Minibinder mutations against an archaeal glycine cleavage system H protein

The target was a probable glycine cleavage system H protein from Archaea. Its binding site consisted mostly of strands and loops, where many acidic side chains lay among hydrophobic ones.

Target sequence: MVEIEGHNLPEELYYTKDHTWARIEDNGTVTVGLDAYGAKAAGNIEFIDLPLDDDEFEAGEAFGSLESAKWVGGLLMPVSGTVIEVNENIEDDLDLLKSDPYGEGWLIKLKPNNLKDDLKSLVHGLDVSPWLKKEIENRKKK

Starting 93-residue minibinder: MFRSIEDYIRFLEEKGGFELSELERIFSRMSEEQKELLLEFLRKLRYDEKIAIILYYALDRRYRKAGYDLSEEELERVLERFYRKWEKREERR

Folding the sequences together gives this model.
Amino acid sequence: MVEIEGHNLPEELYYTKDHTWARIEDNGTVTVGLDAYGAKAAGNIEFIDLPLDDDEFEAGEAFGSLESAKWVGGLLMPVSGTVIEVNENIEDDLDLLKSDPYGEGWLIKLKPNNLKDDLKSLVHGLDVSPWLKKEIENRKKK
Amino acid sequence: MFRSIEDYIRFLEEKGGFELSELERIFSRMSEEQKELLLEFLRKLRYDEKIAIILYYALDRRYRKAGYDLSEEELERVLERFYRKWEKREERR
């Protein structure tokens, strides 16, 4: 678990540069959500639109979209795969994205189809802390 | 206000940042009935610009899944599902 300037990002997860996270489950499925940094940076989150079961996406493709006071944009796939479950609780309780981003705040679960190669592009483990520090520093300069 | 699909396309390109080639994959395949359905729906959402962008993401997903051959009935279901989510957002405001 890495905490930098109040942002809590577990090192065991895999992160996109757009702040979605991926957790590789014991059964080989992948759970995806919005990390704590992305949820905070979005501000007040007002709307989320998520896919349906059996939808297929490539890594980097938008699987959903999100509206906040500050921003509207796509939620990007960390790895290619087929959606097997969508978190219906999120649409009823958007606060979960901030209060429990790595637990009840998950967005989709998927069956991956190119996992080994897709993970190579993601931030993980000991790389998380320096990546997050650099990102926070760069946003302060803006 | 979107008075035509061309207005919505222009908005998506200029404000949403989408490429015209992406947009044409969907909108060039819409029937006139589908276009009218979509324009009426955007009016129901009060032409909210952020929501109009989110709607495009939802349409793109559904059209892509359908091989860009989405029926009027399928489009109506997509819009109905979207409307239910939008109503929940309005209730929270």
């Amino acid at each position: 678990m890495v905490e930098i300037e109040g942002h809590n990002l577990p090192e065991e997860l895999y992160y996109t540069k757009d702040h979605t996270w991926a957790r590789i489950e014991d059964n080989g499925t992948v759970t995806v959500g919005l990390d704590a940094y992305g949820a905070k940076a979005a501000g007040n989150i007002e709307f989320i639109d998520l896919p349906l079961d059996d939808d297929e996406f490539e890594a980097g493709e938008a699987f959903g979209s999100l509206e906040s006071a500050k921003w509207v944009g796509g939620l990007l796939m960390p790895v290619s795969g087929t959606v097997i479950e969508v978190n219906e609780n999120i649409e009823d309780d958007l606060d979960l994205l901030k209060s429990d981003p790595y637990g009840e705040g998950w967005l989709i679960k998927l069956k991956p189809n190119n996992l080994k190669d897709d993970l190579k592009s993601l931030v993980h483990g000991l790389d998380v802390s320096p990546w997050l520090k650099k990102e926070i520093e760069n946003r302060k300069k803006k | 206000m979107f008075r035509s699909i061309e207005d919505y396309i222009r908005f998506l390109e200029e404000k949403g940042g989408f490429e015209l080639s992406e947009l044409e994959r969907i909108f060039s395949r819409m029937s006139e009935e589908q276009k009218e359905l979509l324009l009426e729906f955007l009016r129901k959402l009060r032409y909210d610009e952020k929501i109009a962008i989110i709607l495009y993401y939802a349409l793109d997903r559904r059209y892509r899944k359908a091989g860009y051959d989405l029926s009027e009935e399928e489009l109506e279901r997509v819009l109905e599902r979207f409307y239910r989510k939008w109503e929940k957002r309005e209730e929270r405001r």

The binder met the site mainly through its fourth and fifth helices. Each mutant was made from the best design so far, called the reference, and compared with it. All structures, and all verdicts on whether binding rose, fell or held, came from computation rather than measurement. Residues below belong to the binder unless marked as the target's.

The first mutant, R89A with R92S, was predicted to bind much more weakly. On helix 5, R89 had formed salt bridges with target E46 and E67 and rested against target F47, while R92 had hydrogen-bonded to the backbone of target E46 and E91. The mutant could not be placed reliably on the target, plausibly because short, neutral side chains could not replace those interactions.

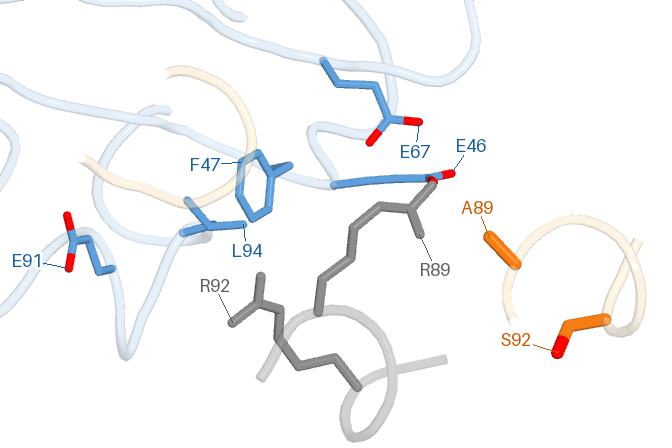
R89A and R92S overlaid on the reference pose near target E46, F47, E67 and E91, with old side chains gray, new ones orange and target residues blue. Each close-up shows one of several predicted models, with close polar atoms joined by dashes; some don't hold up in repeat predictions, and the text doesn't count them.

A58R with R89F was computed to be strongly unfavorable. A58, on helix 4, had only grazed target D49, and phenylalanine at 89 lacked the charge for the salt bridges to target E46 and E67. No dependable complex emerged to show what either new side chain did.

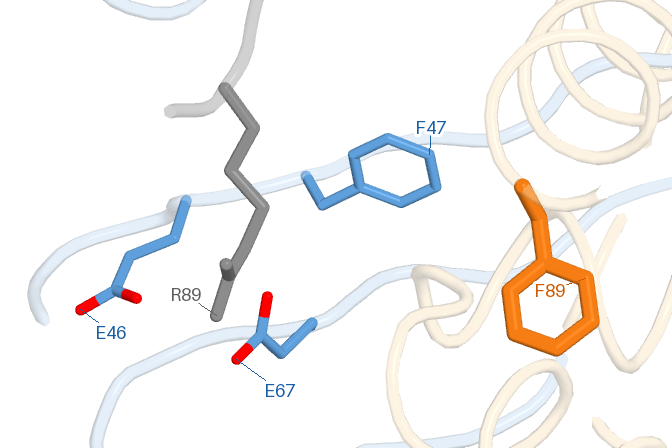
R89F overlaid on the reference pose beside target E46, F47 and E67.

K65N with R92L gave a poorer predicted binder. On helix 4, K65 had hydrogen-bonded to the backbone of target D54, whereas asparagine lay against target D55 and bonded to the backbone of target E56. L92 lost the arginine's backbone hydrogen bonds and found no lasting contact. Each mutation also removed a positive charge facing an acidic surface, which may have contributed.

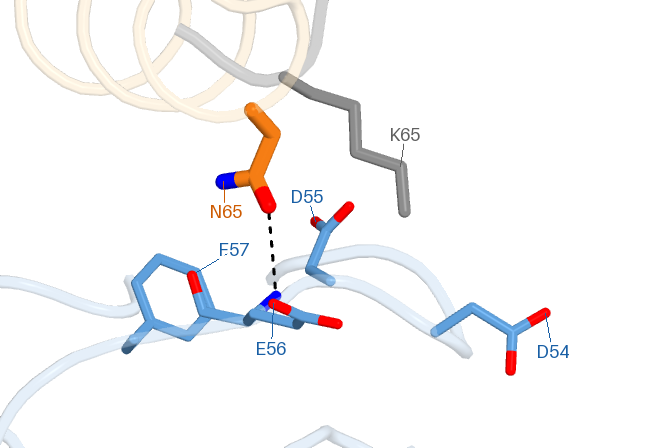
K65N with target D54, D55, E56 and F57.

A58R with R61I was predicted to bind much more tightly and became the reference. On helix 4, R61 had both paired with target D49 and leaned on target F57 and F63. Now R58 supplied that salt bridge and I61 covered the aromatic rings, although R92 lost its bond to the backbone of target E91. Dividing the work probably gave the acid and the rings each a suitable partner, but neither mutation was tested alone.

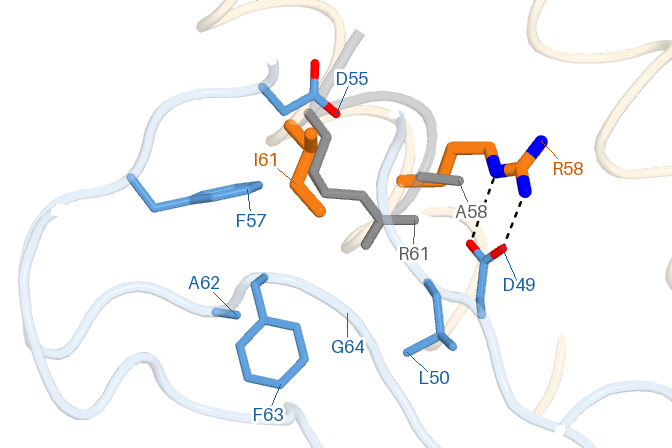
A58R and R61I with target D49, F57 and F63.

I54L with R64K was expected to hurt binding greatly. On helix 4, I54 had nestled among target F47, S65, E67 and V72, and R64 had paired with target E61. Though both mutations were conservative, no trustworthy binding arrangement was found. Leucine branches farther from the backbone than isoleucine and may have fitted this spot badly.

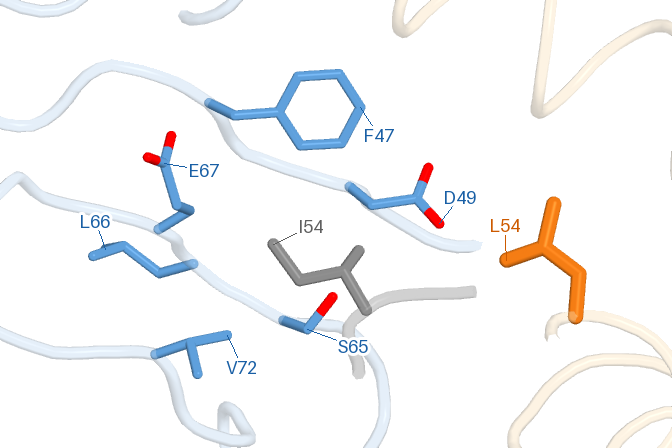
I54L overlaid on the reference pose among target F47, S65, E67 and V72.

R62N with W86V produced a much poorer predicted binder. R62, on helix 4, had touched target L52 and formed a salt bridge with target D55, while W86, on helix 5, had only brushed target F47. The mutant's position was uncertain. Losing the bulky tryptophan might have disturbed the binder's own packing, but the contacts did not settle the cause.

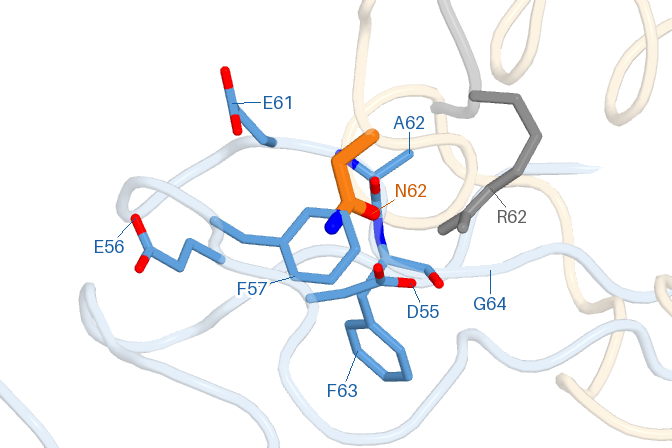
R62N overlaid on the reference pose near target D55, E56 and F57.

Y57Q with R89Y was computed to be highly unfavorable. Y57, on helix 4, had lain across target A62, S65, G73 and G74 and hydrogen-bonded to the backbone of that last glycine; glutamine offered just a hydrogen bond to target S65. Such small residues leave a flat surface that probably suited a ring. Y89 touched target F47, E91 and L94 and bonded to the backbone of target E91, but gave up the arginine's salt bridges. I53 also lost contact with target V72, and I61 with target F63.

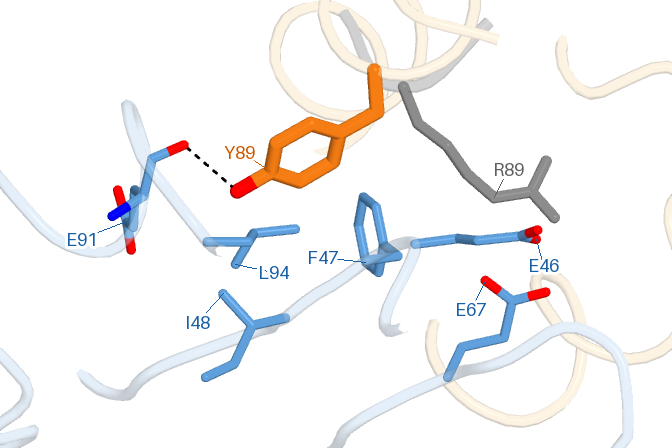
R89Y with target E46, F47, E67, E91 and L94.

For R58A with E73S, predicted binding fell sharply. E73, on helix 5, had made no stable contact with the target, whereas R58 had paired with target D49. With isoleucine now at 61, neither 58 nor 61 could offer that acid a charge, which may explain why no convincing complex formed.

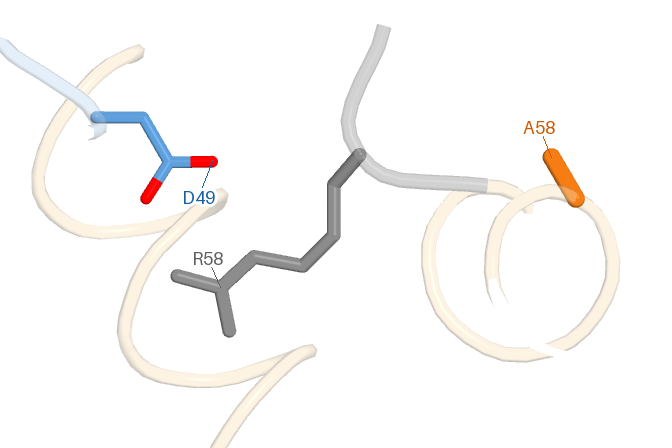
R58A overlaid on the reference pose beside target D49.

K85R with R89A was predicted to bind far more weakly. On helix 5, R85 preserved the lysine's contact with target F47, its hydrogen bond to the backbone of target I48 and its salt bridges with target D49 and E91. A89 still touched target F47 but could not pair with target E46 or E67, making those lost salt bridges the likelier cause.

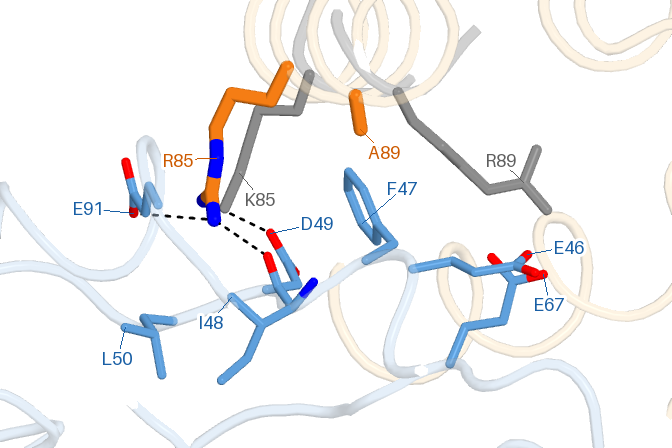
K85R and R89A with target E46, F47, D49, E67 and E91.

R58T with R93E was expected to hurt considerably. R58 had formed a salt bridge with target D49, and R93, at the binder's C-terminus, another with target E46. The mutant had no well-defined placement. Threonine removed the first attraction, and glutamate may have turned the second into repulsion.

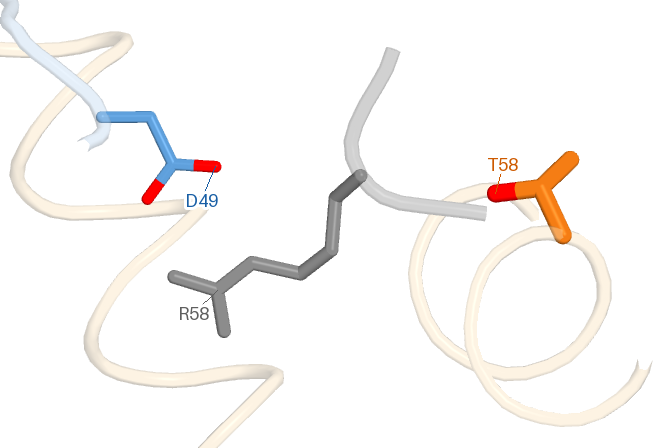
R58T overlaid on the reference pose beside target D49.

R58P with R93I was computed to be unfavorable. Proline touched target D49 without pairing with its charge, and I93 lost the link to target E46. R81 picked up a salt bridge with target D49, perhaps softening the loss, though proline also tends to strain a helix.

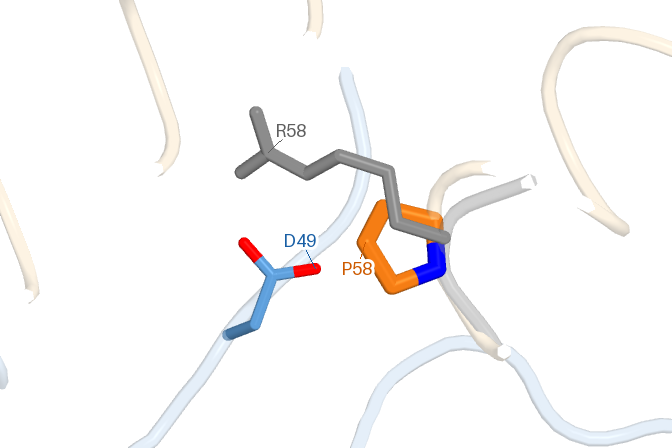
R58P beside target D49.

L45M with R64K made a better predicted binder, and both joined A58R and R61I in the reference. Position 45, on helix 3, had no persistent target contact before or after, and K64 retained the salt bridge with target E61. Elsewhere, I54 gained contact with target D49, but R93 lost its bridge to target E46 and D48 came near the like-charged target E67. These shifts did not explain the gain. The presence of K64 here did suggest that I54L had been the trouble in the earlier pairing.

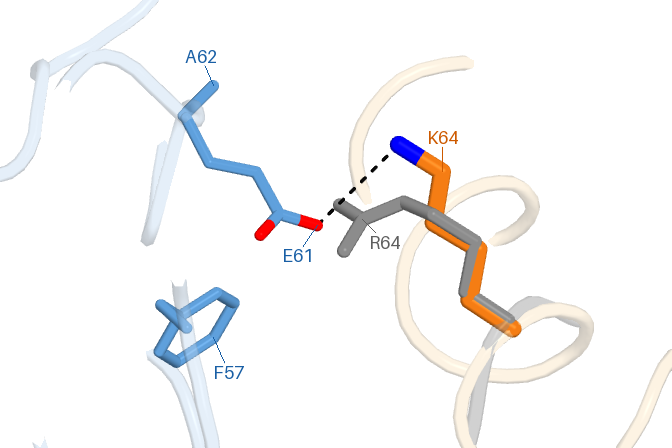
R64K with target F57, E61 and A62.

I61R with K65R was predicted to bind much more weakly. R61 regained its salt bridge with target D49 and still touched target F57, but lacked the isoleucine's contact with target F63. R65 kept the bond to the backbone of target D54 and added a bridge to target D55. With R58 already serving target D49, hydrophobic packing at 61 was probably worth more than extra charge pairs.

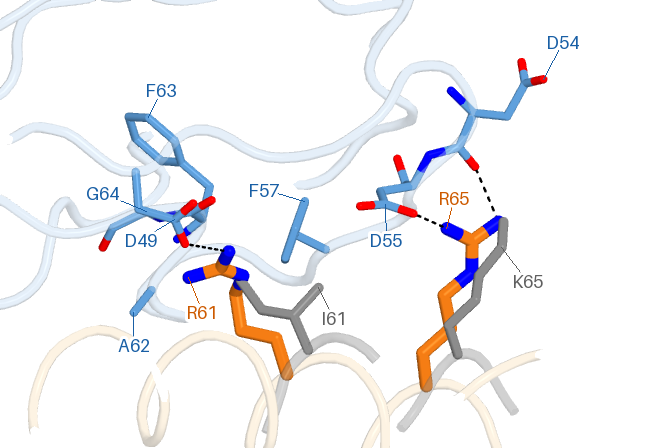
I61R and K65R with target D49, D54, D55, F57 and F63.

R62K with R89I yielded a far poorer predicted binder. Its placement was too uncertain to assign contacts. Lysine preserved the charge that had paired with target D55, whereas isoleucine could not replace the bridges to target E46 and E67, again pointing to position 89.

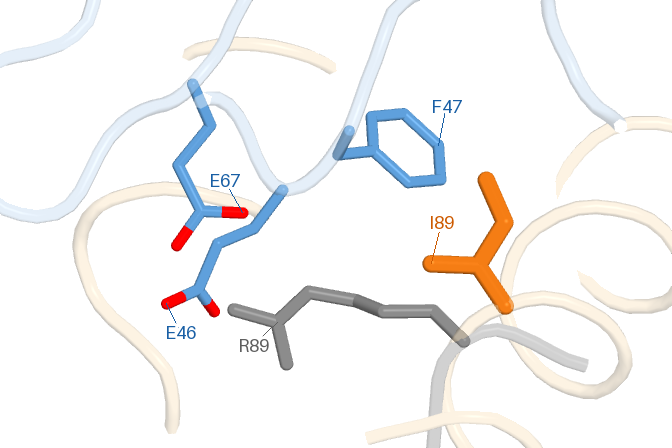
R89I with target E46, F47 and E67.

I54M with R62E left predicted binding about the same, and the reference was kept. Flexible methionine stayed against target F47, S65 and E67, exchanging target D49 and V72 for target I48 and L66. E62 lost the arginine's contacts with target L52 and D55, while R81 reached target L52 and K88 paired with target D92. Either R62 was dispensable or the other shifts compensated.

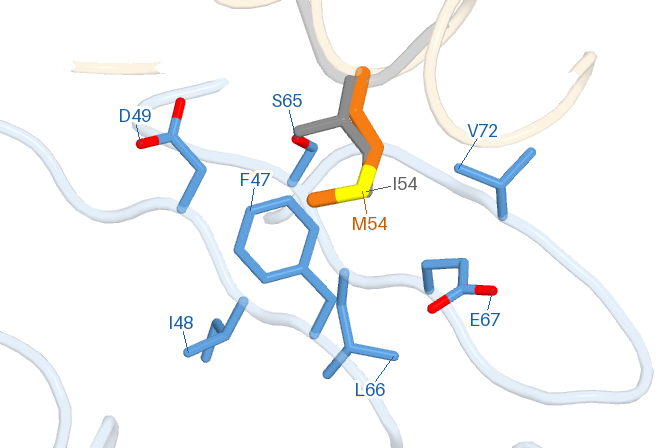
I54M among target F47, I48, S65, L66 and E67.

K65Y with F82K was computed to be very unfavorable. K65 had bonded to the backbone of target D54, and F82, on helix 5, had rested on target F47 and D49. No reliable complex was obtained. Replacing an aromatic partner of target F47 with a charge may have been costly, though the tyrosine could also have contributed.

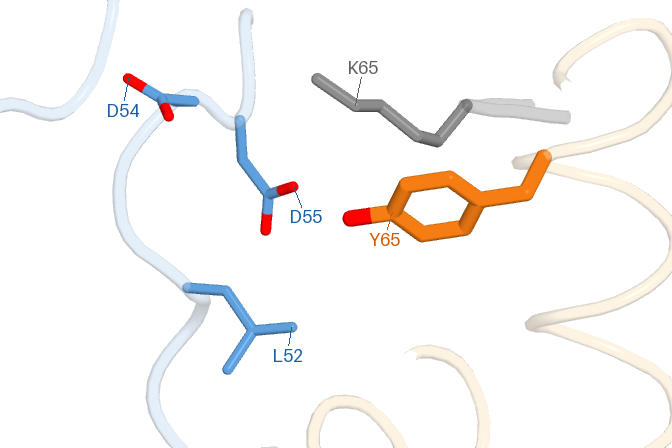
K65Y overlaid on the reference pose near target L52, D54 and D55.

K50N with R58A was expected to hurt binding. K50, on helix 4, had stretched along target E67 and V72 to hydrogen-bond with the backbone of target S68 and A69. The shorter asparagine kept the packing but bonded to target E67 instead. A58 scarcely reached target D49, and R81 again took over that salt bridge, possibly limiting the damage.

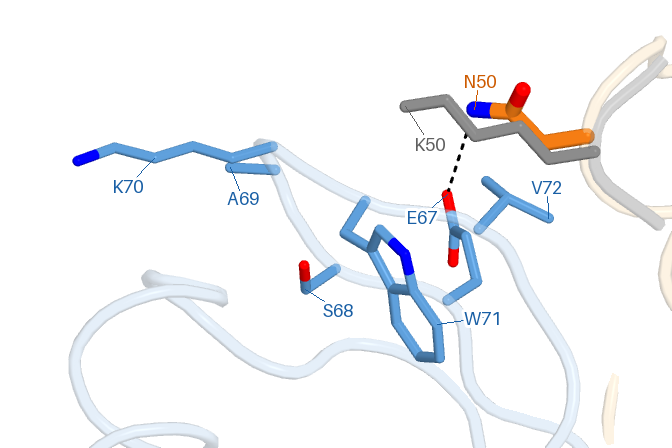
K50N with target E67, S68, A69 and V72.

I54K with K85R was predicted to bind far more weakly. The mutant could not be positioned with any certainty. Arginine at 85 had earlier preserved the lysine's contacts, so suspicion fell on K54, which put a charge where isoleucine had met the hydrophobic target F47 and V72.

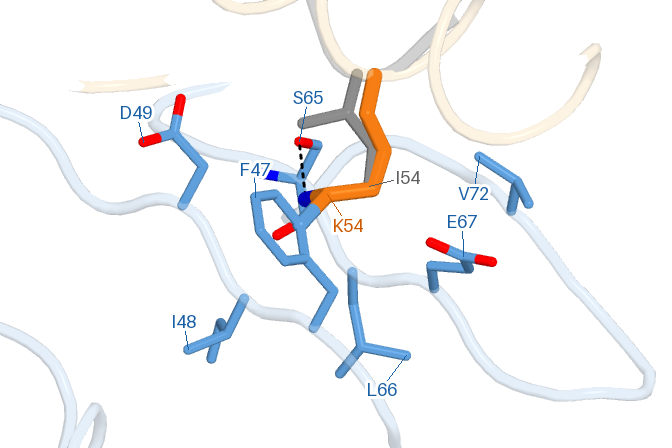
I54K with target F47, D49, S65, E67 and V72.

G67K with Y68G was computed to be roughly neutral and was not carried forward. Both positions lay in a binder loop, and neither engaged the target consistently before or after mutation.

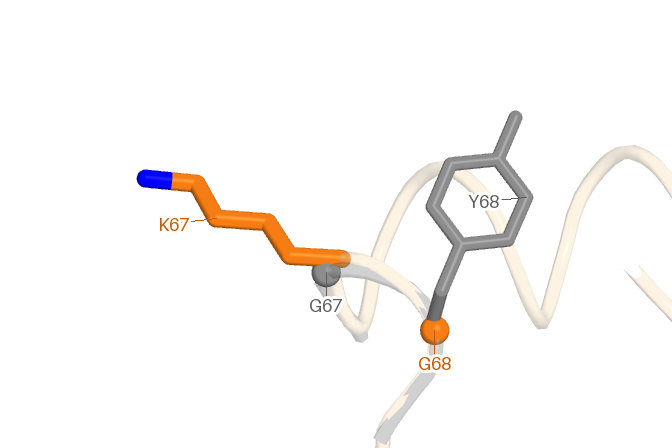
G67K and Y68G, with no target residue near enough to be drawn.

The best design overall carried L45M, A58R, R61I and R64K. It was predicted to bind much more tightly than the starting design, and its interface was modelled with confidence.

Final sequence: MFRSIEDYIRFLEEKGGFELSELERIFSRMSEEQKELLLEFLRKMRYDEKIAIILYYRLDIRYKKAGYDLSEEELERVLERFYRKWEKREERR

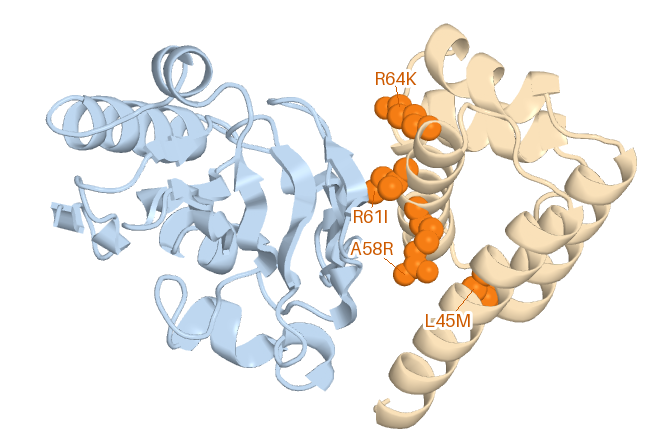
The final complex, with the target pale blue, the binder pale orange and side chains that differ from the start as orange spheres.

The predictions favored a binder that combined hydrophobic packing with well-placed positive charges. I51, I54 and F82 covered target F47, I53 and I54 met target V72, and I61 sat on target F57 and F63, while the ring of Y57 lay over target G73 and G74. Around them, R58 paired with target D49, K85 with target D49 and E91, R89 with target E46 and E67, and K64 with target E61, and the long side chain of K50 reached the target's backbone. Support was broadest for arginine at 58 and 89, since every mutant that removed either was a poorer predicted binder, although mutations always came in pairs.

The predictions argued against losing those arginines, putting a charge at 54 or 82, restoring one at 61, or shortening the side chains at 50 and 57. Shape appeared to matter at 54, where isoleucine and methionine were tolerated but the leucine mutant fared badly. Position 62 and loop positions 67 and 68 seemed more forgiving. Even on this acidic target, additional salt bridges did not ensure tighter predicted binding, and charge was favored where it met an acid without displacing hydrophobic contact.